# Side-chain swaps in a nanobody against the toxin HigB-2

The target, bacterial toxin HigB-2: MHFIETSVFTRRIVELLSDDEYRELQAYLFNFPDAGKLIPGSGGLRKLRWSIAGTGRRGGVRVIYYWVVQQDIILFLFAFRKNERADLTPEQIRALRQVVEKEYP

The starting nanobody (both chains are numbered sequentially): QLQLQESGPGLVKPSETLSLTCTVSGGPLLRVYQFLGWIRQPPGKGLEWIGHIDGDRKTYYEPSLENRVTISVDTSKNQFSLKLSSVTAADTAVYYCARVDFSKPSDHRGQGTLVTVSS

Predicted structure:
């Protein structure tokens, strides 16, 4: 399995997770690539709620990704904390869908 | 206060190229968390995304339009543009420029400009 990142994800994930926490997220999706819930109307984008172990924090990190089943690729699209913002807007979802359509037609 | 304004011809002949410019004022054109894009709404239909360009200058187009569309930026003028070639009446729509900002819960969109394709 390969993990690929958008530029917006790469910059955000270093703000949200330590390297070890990010490796745990990758290990989880390696074993459970369909764990994220499908976002309705998104063309297959998934949202995963990821909790930081042992922190006791309310809310976690939300990870938006696409699973390229045939190529065994996880494309990380964006990430955010639940308490910093609401879910993505329809325009933001559409923009991320266009990234997927270009990279994996 | 950030503002986006579309400009360009409101009438285009069939087979010609539709060309629009979006001028961004009140802020920088494109930053790391931002996409610049074009949306259209044909008469009686919903919003249709045409495509966008990201901070690394990668372009992403709707597959049905990919062979006819070009989006480009001009940072010196704080502008970005749309070119849609070989237009037909089906390309008649209100065209909006937009900036999608993943660092914020909201996005910015222009007021829209009607482009009619007619002989």
């Amino acid at each position: 399995m390969h993990f690929i990142e958008t530029s917006v994800f790469t910059r955000r994930i270093v703000e949200l997770l330590s390297d070890d926490e990010y490796r745990e997220l990758q290990a989880y999706l390696f074993n459970f690539p369909d764990a994220g819930k499908l976002i309705p109307g998104s063309g297959g984008l998934r949202k995963l709620r990821w909790s930081i172990a042992g922190t006791g924090r309310r809310g976690g990190v939300r990870v938006i990704y696409y699973w390229v089943v045939q190529q065994d690729i996880i494309l990380f699209l964006f990430a955010f904390r639940k308490n910093e913002r609401a879910d993505l807007t329809p325009e933001q979802i559409r923009a991320l869908r266009q990234v997927v359509e270009k990279e994996y037609p | 206060q950030l503002q986006l304004q579309e400009s360009g011809p409101g009438l285009v002949k069939p087979s010609e190229t539709l060309s629009l410019t979006c001028t961004v004022s009140g802020g920088p054109l494109l930053r790391v968390y931002q996409f610049l894009g074009w949306i259209r709404q044909p008469p009686g239909k919903g919003l249709e995304w045409i495509g966008h360009i990201d901070g690394d200058r990668k372009t992403y187009y709707e597959p049905s339009l990919e062979n006819r569309v070009t989006i480009s930026v001009d940072t010196s003028k704080n502008q970005f543009s749309l070119k849609l070639s070989s237009v037909t009446a089906a390309d008649t729509a209100v065209y909006y420029c937009a900036r999608v900002d993943f660092s914020k819960p909201s996005d910015h969109r222009g007021q829209g400009t009607l482009v009619t394709v007619s002989s």

All structures and changes in binding described here are computed predictions, not laboratory measurements.

## V100R

The first variant puts V100R into the nanobody's CDR3, and predicted affinity is lower than for the starting design. A small hydrophobic side chain becomes long and positively charged. Neither version is placed reliably on the target, so no contacts explain the loss, and the starting sequence remains the working design.

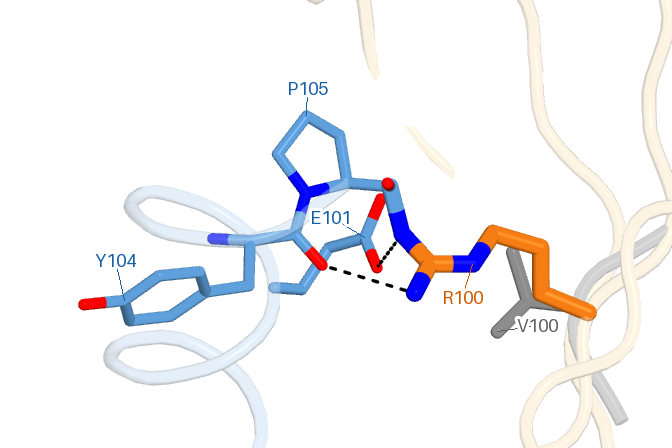
V100R near target E101, Y104 and P105, with the old binder laid onto the new pose, the old side chain in gray, the new one in orange and target residues in blue. These views use one predicted model apiece and draw its polar contacts as dashes; the description keeps to bonds found in a majority of the models.

## Y33T+Y60R

With Y33T in CDR1 and Y60R in CDR2, the modelled interface deteriorates. Two aromatic rings give way to a small polar group and a positive charge. The binding mode stays uncertain, neither swap can be blamed alone, and both are dropped.

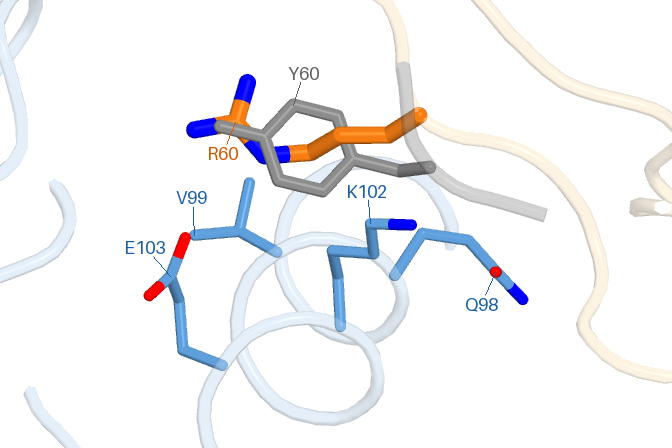
Y60R with target Q98, V99, K102 and E103.

## F102W

The CDR3 swap F102W is predicted to diminish binding. Tryptophan keeps the aromatic character but needs more room. Its bulk may be the problem, though without a dependable pose that is only a guess. The nanobody keeps F102.

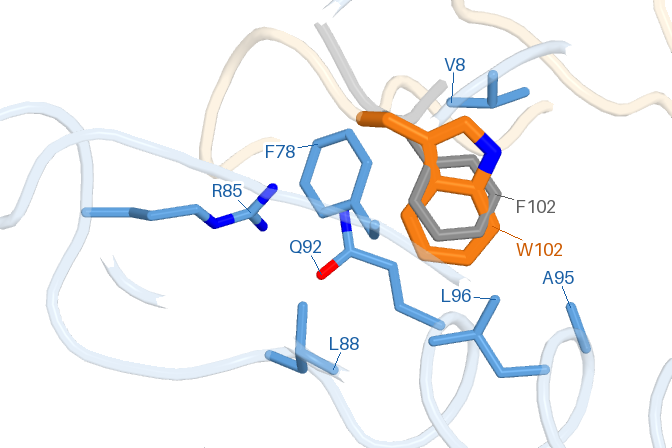
F102W among target V8, F78, R85, L88, Q92, A95 and L96.

## Y60M+F102D

Pairing Y60M in CDR2 with F102D in CDR3 is predicted to destabilize the complex. One ring becomes a flexible nonpolar chain and the other a short acid, which is costly to bury. There are no trustworthy contacts to separate their effects, and the pair is discarded.

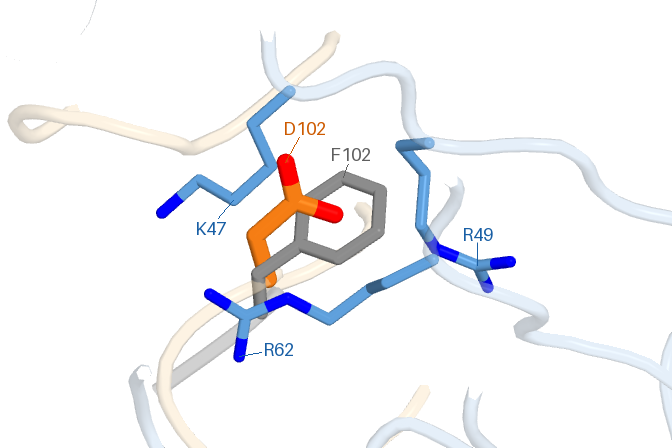
F102D near target K47, R49 and R62, with the old binder laid onto the new pose.

## Y33D+H52Y

Predicted affinity is about the same after Y33D in CDR1 and H52Y in CDR2. One loop loses a tyrosine as the other gains one, and the nanobody's placement remains unresolved. The swaps could each be neutral or could cancel out. Neither is kept.

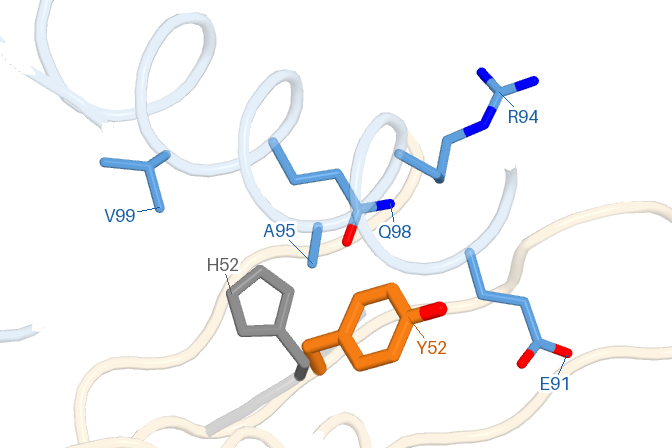
H52Y with target E91, R94, A95, Q98 and V99.

## V32K+F102S

This variant combines V32K in CDR1 with F102S in CDR3, and the modelled interface deteriorates. Both swaps trade hydrophobic surface for groups that favor water. That might leave less to bury against the target, but the poses are too uncertain to tell. The working design stays as it is.

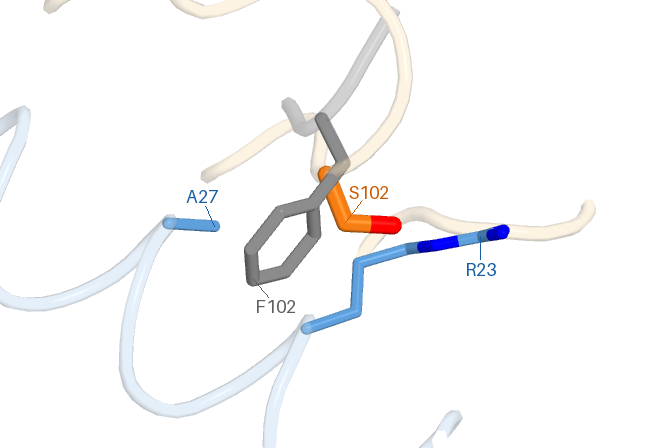
F102S near target R23 and A27, with the old binder laid onto the new pose.

## Y33N

On its own, Y33N lowers predicted affinity. Asparagine can still form hydrogen bonds but lacks tyrosine's reach and broad ring, so those features may matter at this CDR1 position. No reliable contacts are available to check the idea, and the tyrosine stays.

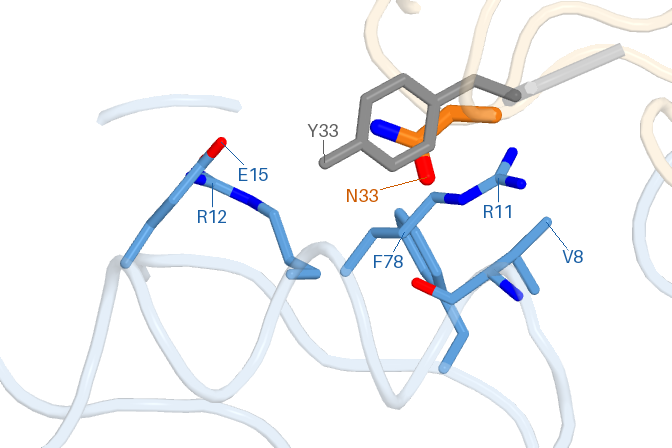
Y33N with target V8, R11, R12, E15 and F78.

## P105N

The swap P105N in CDR3 is predicted to boost binding. For the first time the nanobody settles into a credible pose, with the new asparagine just grazing target R85, A86, D87, T89 and Q92, mostly loop residues.

Such light contact hardly explains the gain. Proline restricts the backbone and has no amide hydrogen to donate, so replacing it may let CDR3 take a shape that suits the target. P105N enters the working design.

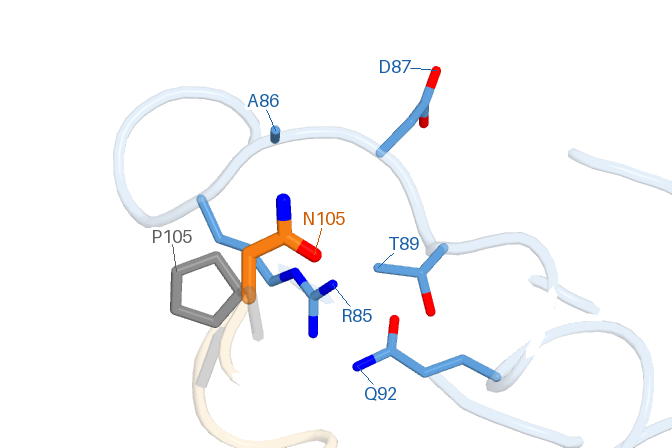
P105N beside target R85, A86, D87, T89 and Q92.

## D107E

Lengthening a CDR3 acid with D107E is predicted to destabilize the complex. In the working design, the nanobody's D107 hydrogen-bonds to target T89 while lying near the negatively charged target E91. With glutamate, the pose becomes uncertain again. The extra methylene may spoil the hydrogen bond or bring the like charges closer, showing that even a conservative swap can be costly. Aspartate is retained.

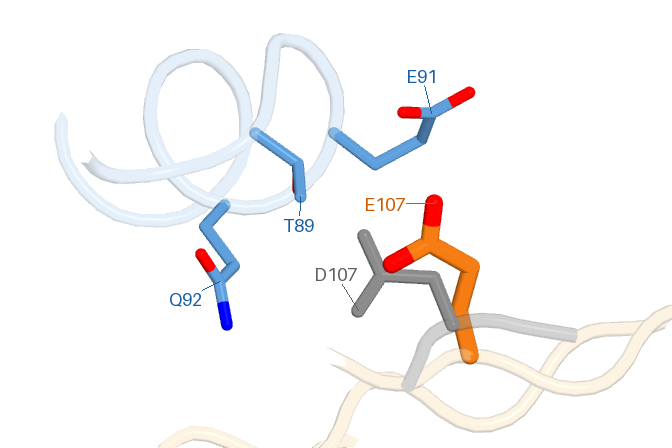
D107E with target T89, E91 and Q92.

## F35W

F35W in CDR1 leaves predicted affinity essentially unchanged. The phenylalanine rests against target A95, whereas tryptophan also reaches target V8, L96 and V99. The backbone of the nanobody's K104 gains a hydrogen bond to target Q92 as well. This nonpolar patch evidently has room for a larger ring, but the wider contact brings no net benefit, and the swap is not adopted.

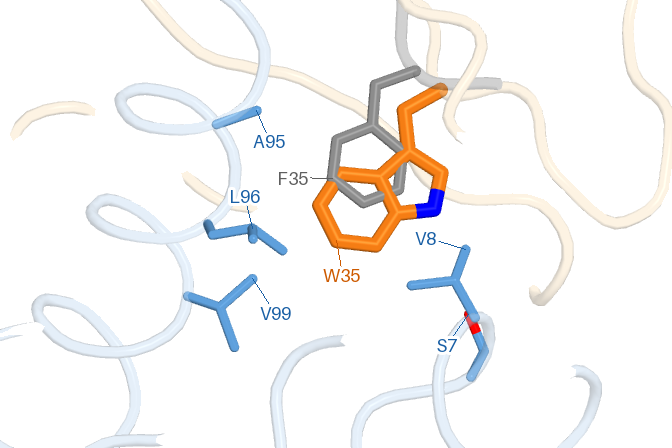
F35W with target S7, V8, A95, L96 and V99.

## D107T

With D107T in CDR3, the modelled interface neither improves nor deteriorates. Threonine gives up the hydrogen bond to target T89, but it also removes the like charge beside target E91 and sits against that residue. Elsewhere, nanobody Y33 gains a hydrogen bond to target E15, and nanobody E62 gains a salt bridge to target R94 and a hydrogen bond to target Q98.

Gains and losses may balance, and a negative charge seems dispensable here. The working design keeps D107.

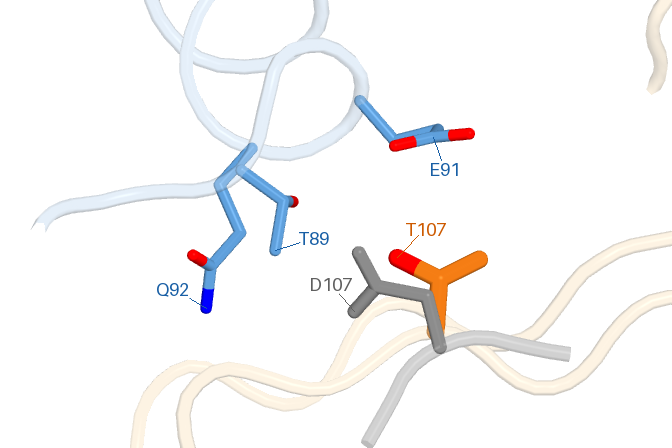
D107T with target T89, E91 and Q92.

## F102L+S103T

Predicted affinity is higher with the adjacent CDR3 swaps F102L+S103T. The nanobody's F102 lies against target F78, Q92 and L96, with a backbone hydrogen bond to target R85. Leucine preserves all of this and adds target V8. Next door, serine has no consistent partner, and threonine only brushes target R85.

Nanobody F35 now reaches target L96, and the backbone of nanobody K104 hydrogen-bonds to target R85 and Q92. A smaller, branched hydrophobe may let the loop seat more closely, although the credit cannot be divided between the swaps. Both are carried forward.

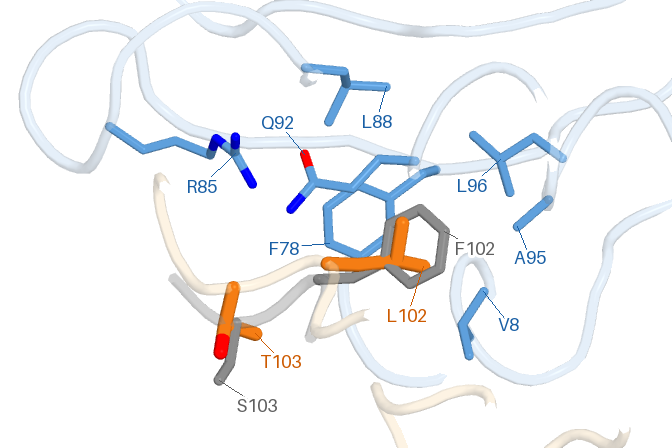
F102L+S103T among target V8, F78, R85, L88, Q92, A95 and L96.

## D56Y

The CDR2 swap D56Y makes little difference to predicted binding. Aspartate hydrogen-bonds to target S7, while tyrosine leans on target S7 and V8 instead. A polar contact seems to be exchanged for packing of similar worth, and the aspartate stays.

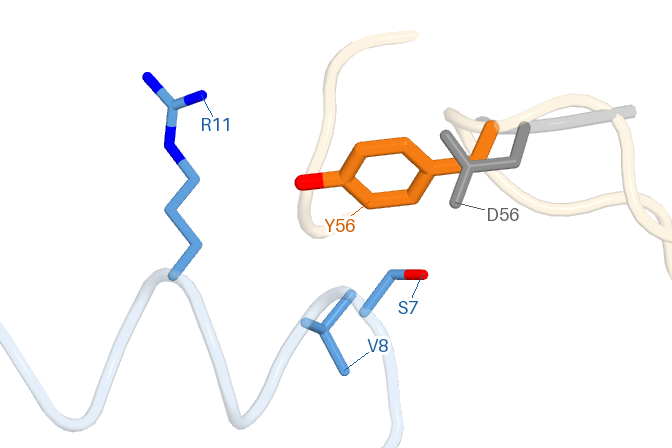
D56Y with target S7, V8 and R11.

## L102E

Introducing L102E into CDR3 is predicted to diminish binding sharply. Leucine nestles among target V8, F78, Q92 and L96 and bonds through its backbone to target R85, whereas the glutamate variant has no well-defined placement. The likely cause is the cost of stripping water from a carboxylate to fit it into a largely nonpolar site. The swap is rejected.

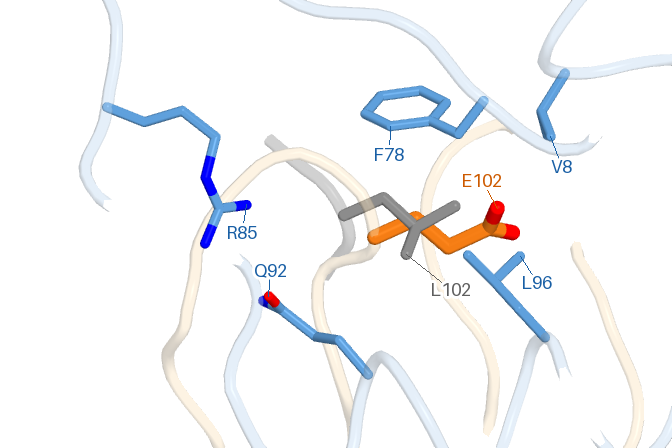
L102E with target V8, F78, R85, Q92 and L96, the variant laid onto the earlier design's pose.

## V100L

The modelled interface improves with V100L in CDR3. Valine and leucine both contact target E91 and Q92, so the partners are unchanged. Nearby, nanobody N105 gains packing against target A86, while nanobody L102 loses its contact with target L96.

These shifts do not clearly explain the gain. Glutamate and glutamine have nonpolar stems beneath their polar tips, and leucine may cover them better without adding a charge as arginine does. V100L joins the working design.

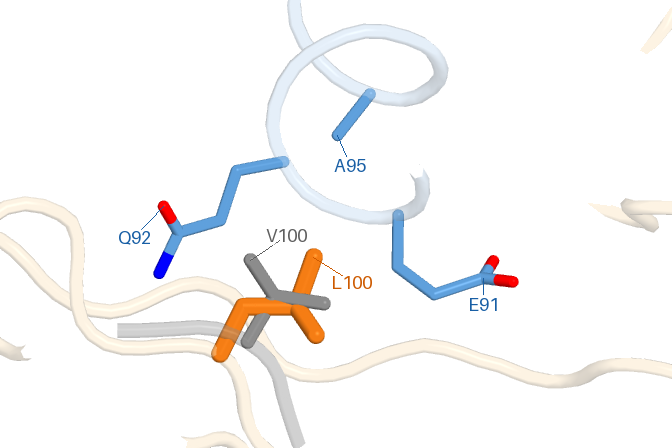
V100L with target E91, Q92 and A95.

## F35Y+L102E

When F35Y in CDR1 accompanies L102E in CDR3, predicted affinity is far lower. Before the swaps, the phenylalanine touches target A95 and L96, and the leucine meets target V8, F78 and Q92. Afterward, the nanobody cannot be positioned with confidence. L102E causes a large loss by itself, so this variant says little about F35Y. Neither is kept.

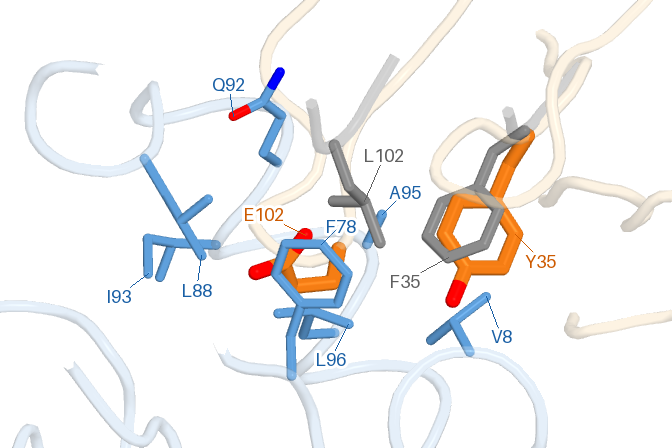
F35Y+L102E with target V8, F78, L88, Q92, I93, A95 and L96, the variant laid onto the earlier design's pose.

## G55A

Adding a methyl group to CDR2 through G55A is predicted to stabilize the complex. Neither glycine nor alanine makes lasting contact with the target. The nanobody's framework residue E62 gains a salt bridge to target R94 and a hydrogen bond to target Q98, but the same bonds appear with D107T for no net gain, so they may not be the whole explanation.

Alanine allows fewer backbone conformations than glycine and could steady the loop. The working design takes up G55A.

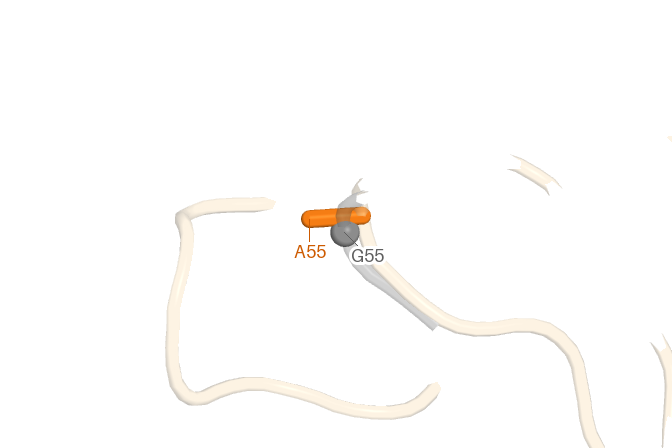
G55A, with no target residue close enough to be drawn.

## L102Y+D107S

Under the CDR3 pair L102Y+D107S, the modelled interface deteriorates markedly. Tyrosine keeps leucine's contacts with target F78, Q92 and R85, loses target V8, and adds target L88, L96 and a hydrogen bond to the backbone of target Q92. Nanobody F35 picks up target V8. Serine hydrogen-bonds to target E91, in place of aspartate's bonds to target T89 and Q92.

The contacts alone do not account for so large a loss. The ring may be too bulky, or the lost hydrogen bonds may matter in this setting, but neither swap is tested alone. Both are dropped.

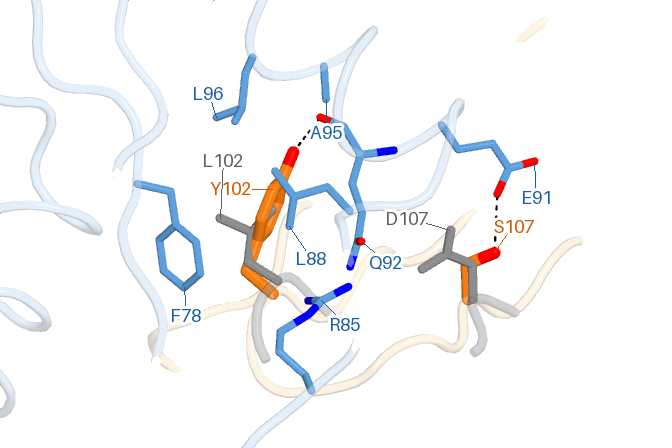
L102Y+D107S with target F78, R85, L88, E91, Q92, A95 and L96.

## F35R+N105T

Together, F35R in CDR1 and N105T in CDR3 are predicted to destabilize the complex severely. Arginine keeps phenylalanine's contact with target A95 and adds hydrogen bonds to that residue's backbone and to target Q98, but it loses target L96. The nanobody's N105 by now fits against target R85 and A86 and hydrogen-bonds to both, whereas threonine only skims them and target T89.

The losses spread: nanobody Y33 loses its hydrogen bond to the backbone of target R12, and nanobody W49 and H52 part from target E91 and A95, respectively. A charge on a nonpolar patch and a looser hold on the target loop could both contribute. The variant is set aside.

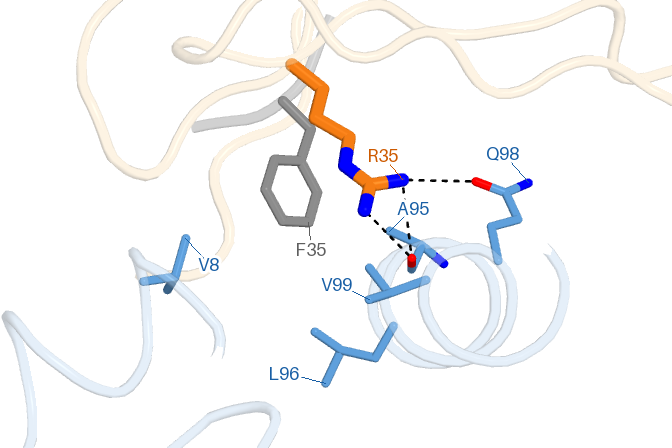
F35R with target V8, A95, L96, Q98 and V99.

## G55A+V100L+F102L+S103T+P105N

The best design overall carries these five swaps: QLQLQESGPGLVKPSETLSLTCTVSGGPLLRVYQFLGWIRQPPGKGLEWIGHIDADRKTYYEPSLENRVTISVDTSKNQFSLKLSSVTAADTAVYYCARLDLTKNSDHRGQGTLVTVSS

Its predicted affinity is far higher than the starting nanobody's, although confidence in the modelled interface is only moderate.

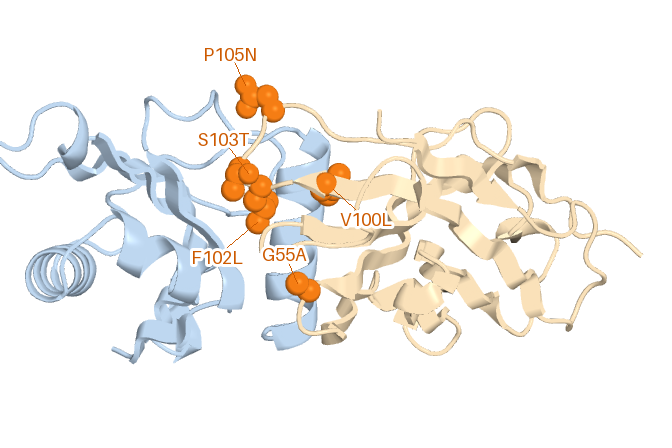
The whole final complex, with the target in pale blue, the nanobody in pale orange and the side chains that differ from the start as orange spheres.

## What HigB-2 wants from a binder

The predictions favor hydrophobic side chains against target V8, F78, A95 and L96. Leucine suits nanobody position 102, where it arrives together with T103, and either phenylalanine or tryptophan serves at position 35. At position 100, leucine is preferred to valine against target E91 and Q92.

Around this core, the models favor hydrogen bonds. Nanobody N105 holds target R85 and A86, the CDR3 backbone engages target R85 and Q92, and nanobody D107 bonds to target T89 and Q92, though threonine is tolerated there in an earlier working design. Loop shape seems to matter too, since alanine outperforms glycine at nanobody position 55 without any steady contact.

Other unchanged residues complete the modelled interface. Nanobody Y33 lies across target V8, R11, R12 and F78 and bonds to target E15, while nanobody W49, H52 and Y60 line the target helix from E91 to K102. The nanobody's acids D56 and E62 pair with target R11 and R94, respectively.

The predictions argue most clearly against an acid at nanobody position 102. They also disfavor V100R, F102W, Y33N and D107E in the designs where each is tried, and they strongly disfavor the pairs L102Y+D107S and F35R+N105T. Overall, they reward modest changes in fit and loop shape more than added bulk or charge.